Substitutions in an antibody Fv against a helix-turn-helix regulator

The target, a helix-turn-helix transcriptional regulator from Alphaproteobacteria (possibly one domain of it): MANKIDTIFAALADPTRRAVVEQLAAGALPVKALAEPHAMALPSFLRHIEVLETAGLVATRKQGRSRMVALKPHALAPVDGWLDSQRSLWEGRLARLEAVARRLEIETNPMPGRDAPAKPRRDPQR

The starting Fv: VH: EVQLVQSGAEVKKPGDSLKISCKGSGYDFTSLLIGWVRQKPGKGLEWMGIINPLIEEARYSPSSLGQVSISVDKSISTAYLQWSSLKASDTAMYYCARLGDHDPRKRPPLAFAYWGQGTLVTVSS VL: QSVLTQPPSVSAAPGQKVTISCSGSNSKFRYLGFSWYQQLPETAPKLLIYENNKRPSGIPDRFSGSKSGTSATLGITGLQTGDEADYYCGTFDSGILSWVFGTGTKVTVL

Folding the sequences together gives this model.
């Protein structure tokens, strides 16, 4: 699972692969239809699909004469977890910086800060 | 013509199991996501989850996760919403809804263009 | 938690214009286009507006939509008795990978 996050980020570092993920947001598409807006030969495009599939971001299925591609709904869960932990860490750092700034204000300004902070801390999910 | 036809109204008791259905016709059933939306009496619309019929994988809202199961039977173009043990608070109208058609060259519009007629589920002791 | 807030009700006389607001509290970059749904009494919702301001085929141009930041607005001109319904905004919130509907607005034709 730790190696999964690196693979997902590497897969999404490419603008073609990010565009493919967006194209699949409403459902499955045949590979040929998915490839159409990208200016590259089909074998080159198929390498992008393979990278996405290896990363667990898409699944492919043969349906009749078509190869269909679908986005996997839980593929980004490790990235979501990592981003949540980073957001929490940075919010903690901001709270500590606010405390230091308040302490410095008290030391340089004799009016004690009995007031609530000017604004409540923002919930990153809101 | 795209149609989503749902199973009929249900009257159940707390603890009962239930599986309601949504049959899609007029399009390639595996090509577009189908979602479930509930509306409790006198309340607004609440998204419950969505399923990709090709790979048969679902994603749930936080309030629905662990409370219901969303599945499909591709062979009969039908999506399902299922409870193993109903609660009185599950009394609601349940809609299936499909996203609109899209140009595969573009980012799709993520809006529910087609709706089933609704299935009223009443859970009372 | 993702919330789209709408006024509980609006009313106007036939022929008048009403507007319905839909306010999100999260970053505007999370909302991937606003949609609007009409729910006539005892019926399923019907899509009126998608991608902020586009109308599906069959929706008259007296229904209009717009977006500003985290807020969306539905406009109904030439109000008719048949427009008496509940109206919901909706969007896909990319921050939680979920569809979110507004709290709903009852339109009453006086």
């Amino acid at each position: 699972m730790a190696n999964k996050i690196d693979t997902i980020f590497a897969a999404l570092a490419d603008p073609t692969r990010r565009a493919v993920v967006e194209q699949l947001a409403a459902g499955a598409l045949p590979v040929k239809a998915l490839a159409e807006p990208h200016a590259m030969a089909l074998p080159s495009f198929l390498r992008h699909i393979e990278v996405l599939e290896t990363a667990g971001l898409v699944a492919t299925r043969k349906q009749g004469r078509s190869r269909m591609v679908a986005l996997k709904p839980h593929a980004l869960a490790p990235v979501d977890g990592w981003l949540d932990s980073q957001r929490s860490l940075w919010e903690g750092r901001l709270a500590r910086l606010e405390a230091v700034a308040r302490r410095l204000e008290i030391e340089t300004n004799p009016m004690p800060g009995r007031d609530a902070p000017a604004k409540p801390r923002r919930d990153p999910q809101r | 013509e795209v149609q989503l036809v749902q199973s009929g109204a249900e009257v159940k008791k707390p603890g009962d199991s239930l599986k309601i259905s949504c049959k899609g016709s007029g399009y390639d059933f595996t090509s577009l996501l189908i979602g479930w939306v509930r509306q409790k009496p006198g309340k607004g619309l609440e998204w419950m989850g969505i399923i990709n019929p090709l790979i048969e994988e679902a994603r749930y809202s936080p309030s629905s996760l662990g409370q219901v199961s969303i599945s499909v039977d591709k062979s009969i173009s039908t999506a399902y919403l299922q409870w193993s043990s109903l609660k009185a608070s599950d009394t609601a109208m349940y809609y299936c809804a499909r996203l609109g058609d899209h140009d595969p060259r573009k980012r799709p519009p993520l809006a529910f263009a087609y709706w089933g007629q609704g299935t009223l589920v009443t859970v009372s002791s | 938690q993702s919330v789209l807030t709408q006024p509980p009700s609006v009313s106007a006389a036939p022929g008048q214009k009403v507007t319905i607001s839909c306010s999100g509290s999260n970053s505007k970059f999370r909302y991937l286009g606003f949609s609007w749904y009409q729910q006539l009494p005892e019926t399923a919702p019907k899509l009126l507006i998608y991608e902020n301001n586009k109308r599906p085929s069959g929706i008259p141009d007296r229904f209009s939509g717009s977006k500003s930041g985290t807020s969306a607005t539905l406009g109904i001109t030439g109000l008719q008795t048949g427009d008496e319904a509940d109206y919901y905004c909706g969007t896909f919130d990319s921050g939680i990978l979920s569809w979110v509907f507004g709290t709903g607005t009852k339109v009453t034709v006086l």

Binder residues carry the prefix H: or L: and are numbered sequentially along each chain; target residues have no prefix. All structures and outcomes here are computer predictions, not measurements.

The site centres on a helix ending at A25 and the loop A26 to L29 that follows. In the starting design, CDR-H1 makes backbone hydrogen bonds with A26 and A28, while CDR-H3 covers the helix end and reaches toward A33, E36 and P37. CDR-H2 lies against the strand residues R61 and A70 and the loop K72 to H74.

The first variant, H:H102Y + L:L97Q, comes out ahead in the prediction. In CDR-H3, the histidine only grazes Q23, A26 and L29, whereas the tyrosine rests against A26 and L29 and hydrogen bonds to the Q23 backbone. Position L:97, in CDR-L3, just brushes D80 with either side chain. The tyrosine's longer reach is the likelier cause, though the two substitutions are not separated. Both enter the current lead.

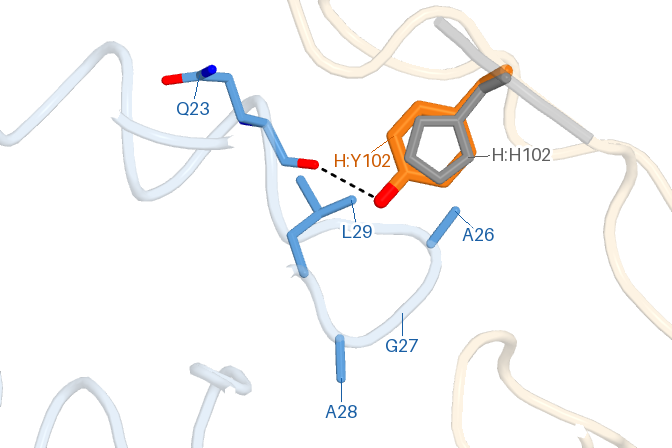
H:H102Y beside Q23, A26 and L29, with the old side chain gray, the new one orange and target residues blue. Here and below, any dashes link polar atoms that lie close in one sampled model; a bond that most other predictions lack is treated as absent in the text.

With H:Y102K, computed binding goes down. Lysine keeps the contact with L29 but gives up A26 and the hydrogen bond to Q23. This suggests that a broad ring tipped with a hydroxyl suits the spot better than a flexible, charged chain. The tyrosine stays.

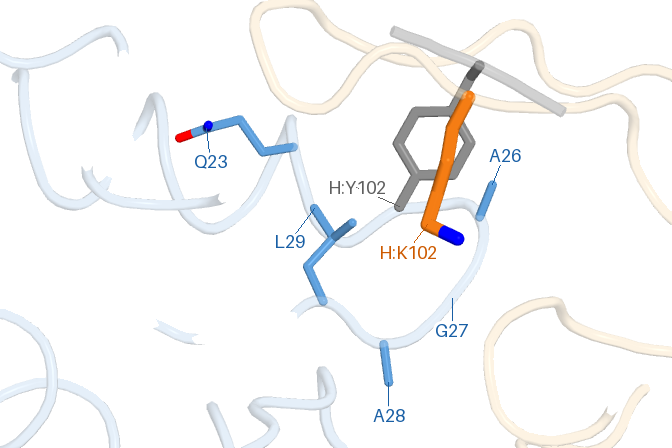
H:Y102K with target residues Q23 and A26 to L29.

H:I55F, in CDR-H2, gives a large predicted loss. The isoleucine sits against R61, A70 and K72, and with phenylalanine the complex cannot be modelled reliably. A rigid ring may be too bulky for this surface.

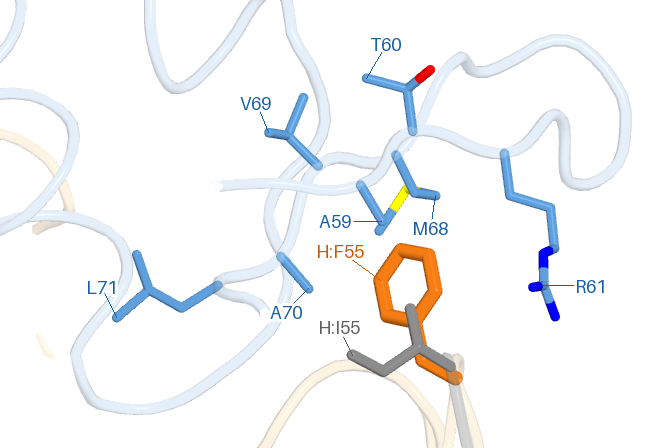
H:I55F near A59, R61 and A70.

H:L54D + H:A58L ranks far worse than the current lead and yields no dependable structure. Both sites are in CDR-H2, where H:L54 lies on A28 and R61 and H:A58 lightly touches P73 and H74. Aspartate removes a nonpolar contact, and any attraction to R61 seems not to rescue the pair, but the larger residue at H:58 could also be responsible.

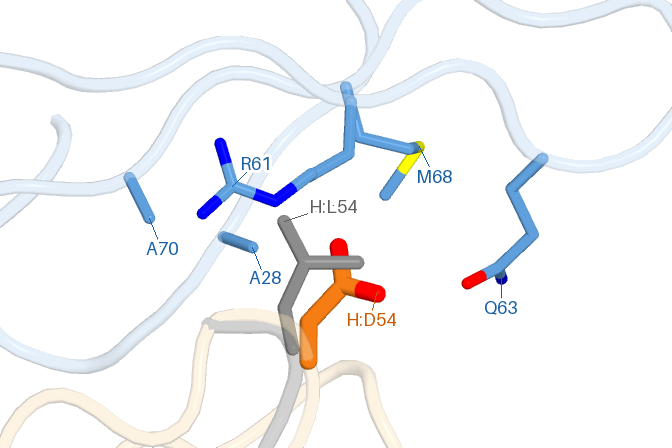
H:L54D, laid onto the earlier pose, with A28, R61 and M68.

H:L99E is expected to reduce affinity sharply. This CDR-H3 leucine packs against A26, and the glutamate variant has no trustworthy placement. The likely cost is burying a carboxylate beside a methyl group that cannot compensate its charge.

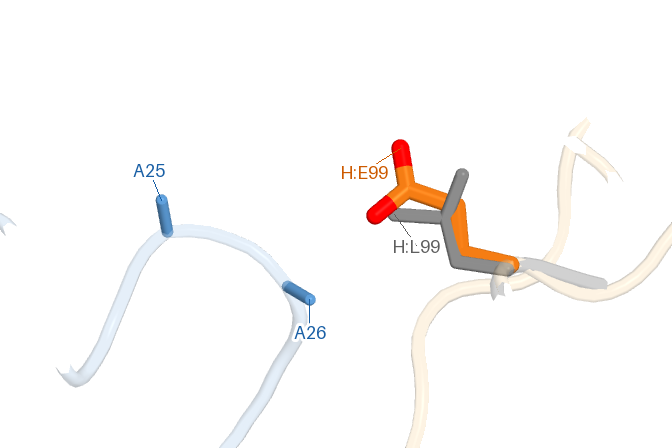
H:L99E, laid onto the earlier pose, beside A25 and A26.

H:L33Y comes out behind in the prediction. Like the CDR-H1 leucine it replaces, tyrosine contacts A26 and G27 and pairs its backbone with that of A26. It also reaches A25 and hydrogen bonds to the L24 backbone, so the contacts do not explain the loss. Extra contacts alone need not improve a design.

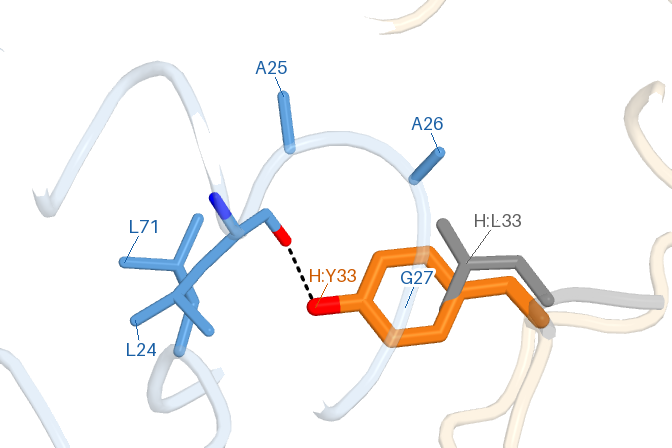
H:L33Y with the target stretch L24 to G27.

For H:I55P, computed binding falls steeply, and no convincing complex emerges. Proline has less reach than isoleucine toward R61, A70 and K72, and it constrains the backbone, which may distort CDR-H2.

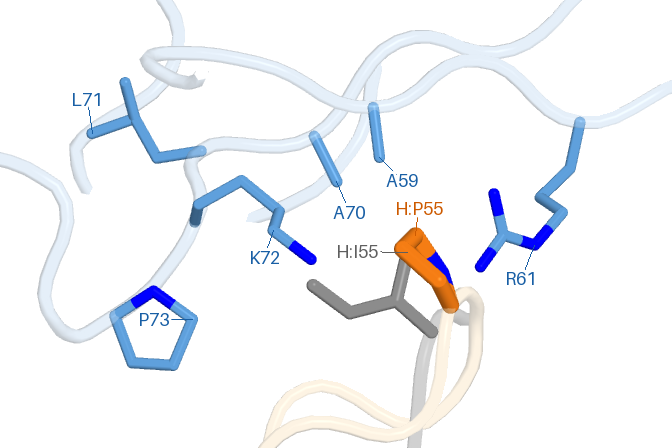
H:I55P, laid onto the earlier pose, near R61, A70 and K72.

H:L33W + H:R59L ranks worse. Tryptophan preserves the leucine's contacts with A26 and G27, including the backbone hydrogen bond. In CDR-H2, H:59 trades a hydrogen bond to the P73 backbone for nonpolar contact with H74. That trade may matter, and so may the ring at H:33, given the tyrosine result; the pair leaves this open.

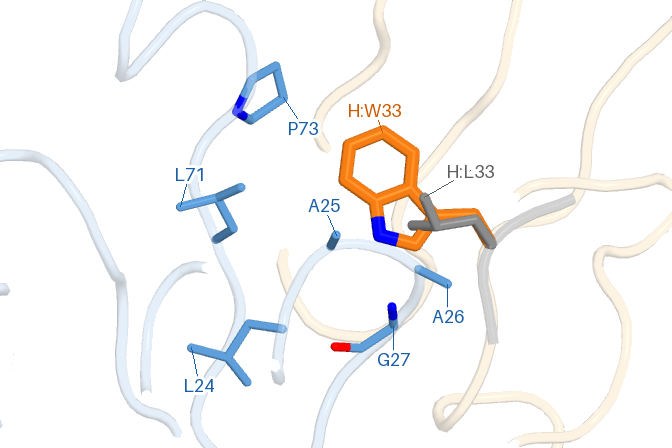
H:L33W with L24 to G27, L71 and P73.

H:L54K + H:P108F produces a large predicted loss, with the binding arrangement left uncertain. Lysine would bring a positive charge near R61 in place of leucine's packing on A28 and R61. Phenylalanine would put a large ring where the compact CDR-H3 proline meets Q23, A25 and A26. Either could be disruptive.

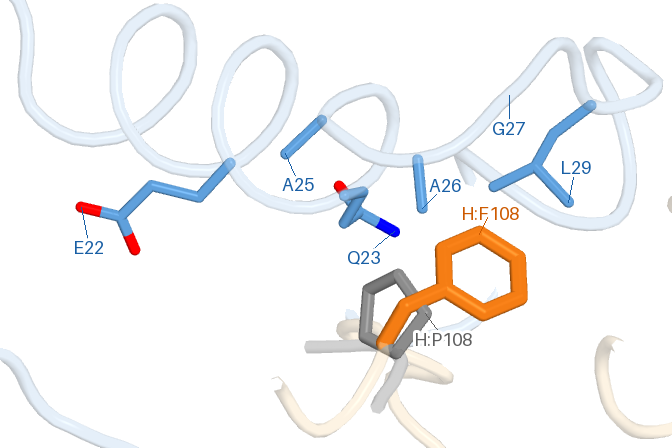
H:P108F near Q23, A25 and A26.

H:P108T also falls far behind in the prediction and gives no reliable pose. Since even a small replacement fares badly, bulk alone cannot explain this position. Proline probably shapes CDR-H3 while presenting a nonpolar face to the helix end.

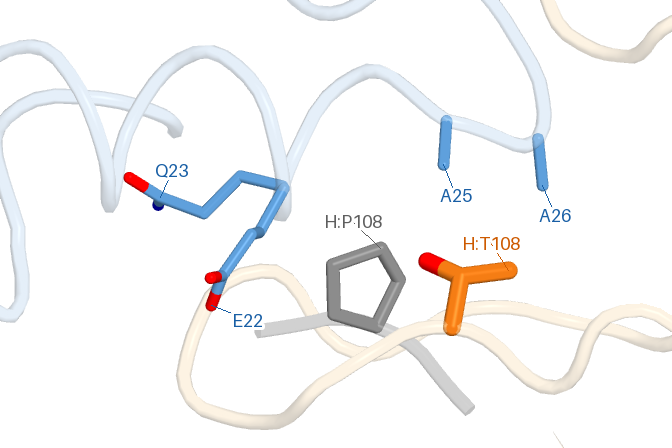
H:P108T with E22, Q23, A25 and A26.

With H:L32Y + H:L110Y, computed binding drops heavily. In the current lead, H:L32 of CDR-H1 touches A26, and H:L110 of CDR-H3 touches A25 and A26. The variant cannot be placed with confidence, but crowding by one or both rings around these alanines is plausible.

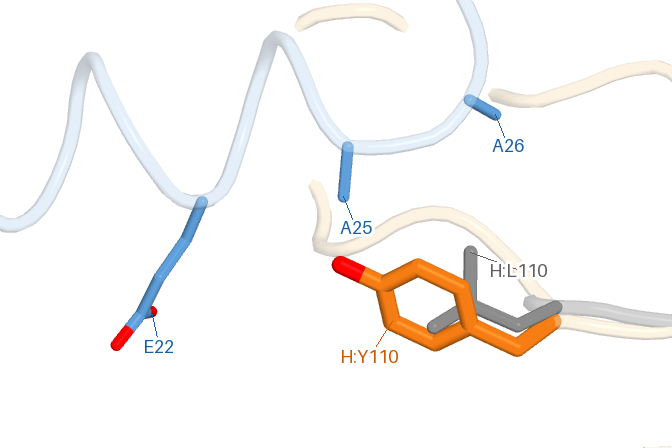
H:L110Y, laid onto the earlier pose, beside E22, A25 and A26.

H:L32F + H:L54V is expected to reduce affinity greatly, again without a credible complex. Both replacements are hydrophobic, so shape seems to matter: phenylalanine may crowd A26, or the shorter valine may fall short of A28 and R61. Neither is tested alone.

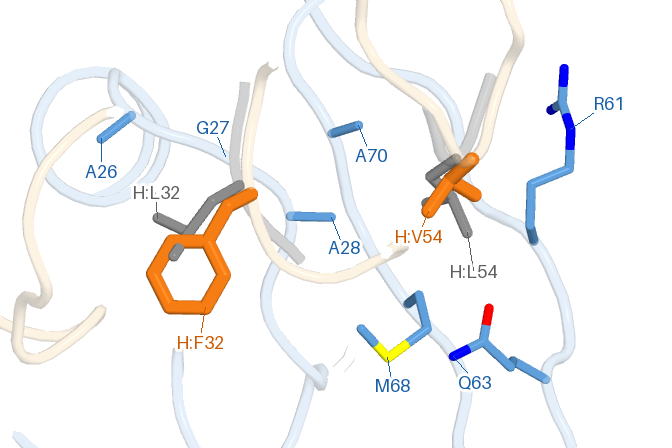
H:L54V and H:L32F, laid onto the earlier pose, with A26 to A28 and R61.

H:N52T, in CDR-H2, brings a predicted gain. Asparagine skims A70 and L71; threonine does the same and also brushes P73, while nearby H:I55 loses its contact with A70. These small shifts do not clearly account for the result, although a compact, less polar side chain may settle better here. H:T52 joins the current lead.

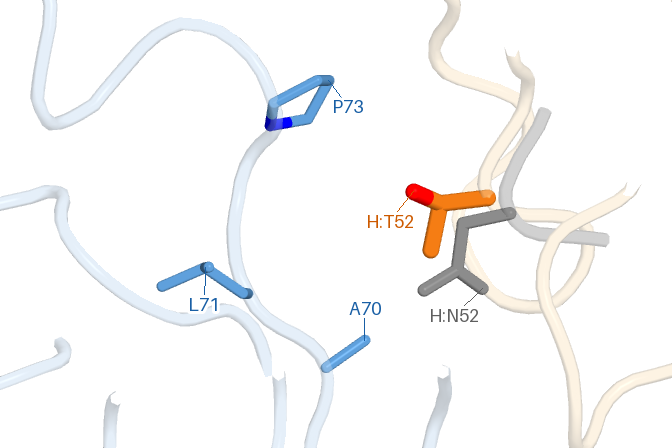
H:N52T with A70, L71 and P73.

H:I55L + H:G100A + L:F92Q ranks better than that lead. Leucine keeps the isoleucine's contacts with A59, R61 and K72 and regains A70, consistent with a preference for a medium aliphatic chain over phenylalanine or proline. H:100 in CDR-H3 and L:92 in CDR-L3 make no steady target contact before or after, so any effect is probably indirect. Elsewhere, L:I96 now packs on A25 and L76, and L:Q97 hydrogen bonds to the A25 backbone, while H:R107 leaves E22 and H:P108 leaves Q23 and A25. No single substitution can be credited, and all three are kept.

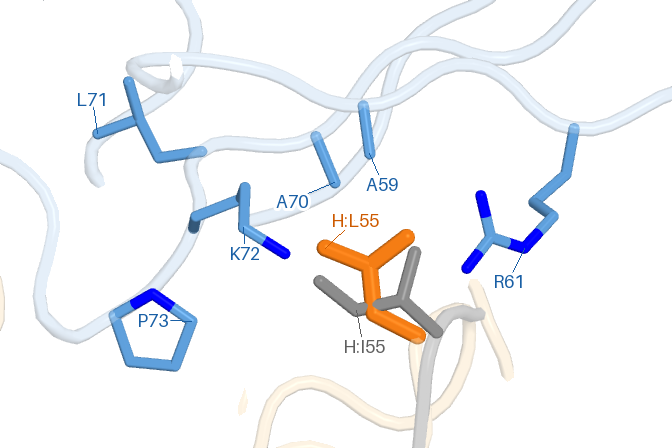
H:I55L with A59, R61, A70 and K72.

The best design overall therefore carries H:N52T + H:I55L + H:G100A + H:H102Y + L:F92Q + L:L97Q. It ranks far better than the start, and its interface is predicted with confidence.

Its sequence: VH: EVQLVQSGAEVKKPGDSLKISCKGSGYDFTSLLIGWVRQKPGKGLEWMGIITPLLEEARYSPSSLGQVSISVDKSISTAYLQWSSLKASDTAMYYCARLADYDPRKRPPLAFAYWGQGTLVTVSS VL: QSVLTQPPSVSAAPGQKVTISCSGSNSKFRYLGFSWYQQLPETAPKLLIYENNKRPSGIPDRFSGSKSGTSATLGITGLQTGDEADYYCGTQDSGIQSWVFGTGTKVTVL

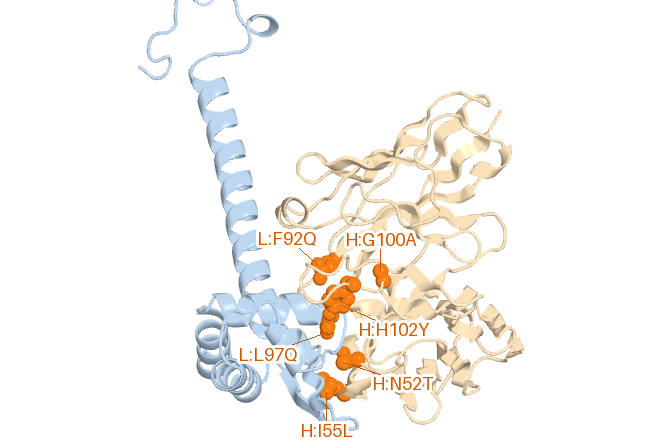
The final complex, with the target pale blue, the binder pale orange and side chains that differ from the start as orange spheres.

The predictions favor a close, nonpolar fit around A25 and A26, made by leucines at H:32, H:33, H:99 and H:110 and proline at H:108, with CDR-H1 bonded to the A26 and A28 backbone. They favor tyrosine at H:102, spanning Q23, A26 and L29, and, along the strands, leucines at H:54 and H:55 beside threonine at H:52. The best design also has a salt bridge from H:E57 to K72, hydrogen bonds from H:D28 and H:T30 to Q63, and CDR-L3 contacts at A25, though no variant isolates their value.

They disfavor glutamate at H:99, lysine at H:102, phenylalanine or proline at H:55, tyrosine at H:33 and replacing H:P108. Aromatics at H:32 or H:110 and changes at H:54 also warrant caution, though these appear only in paired substitutions.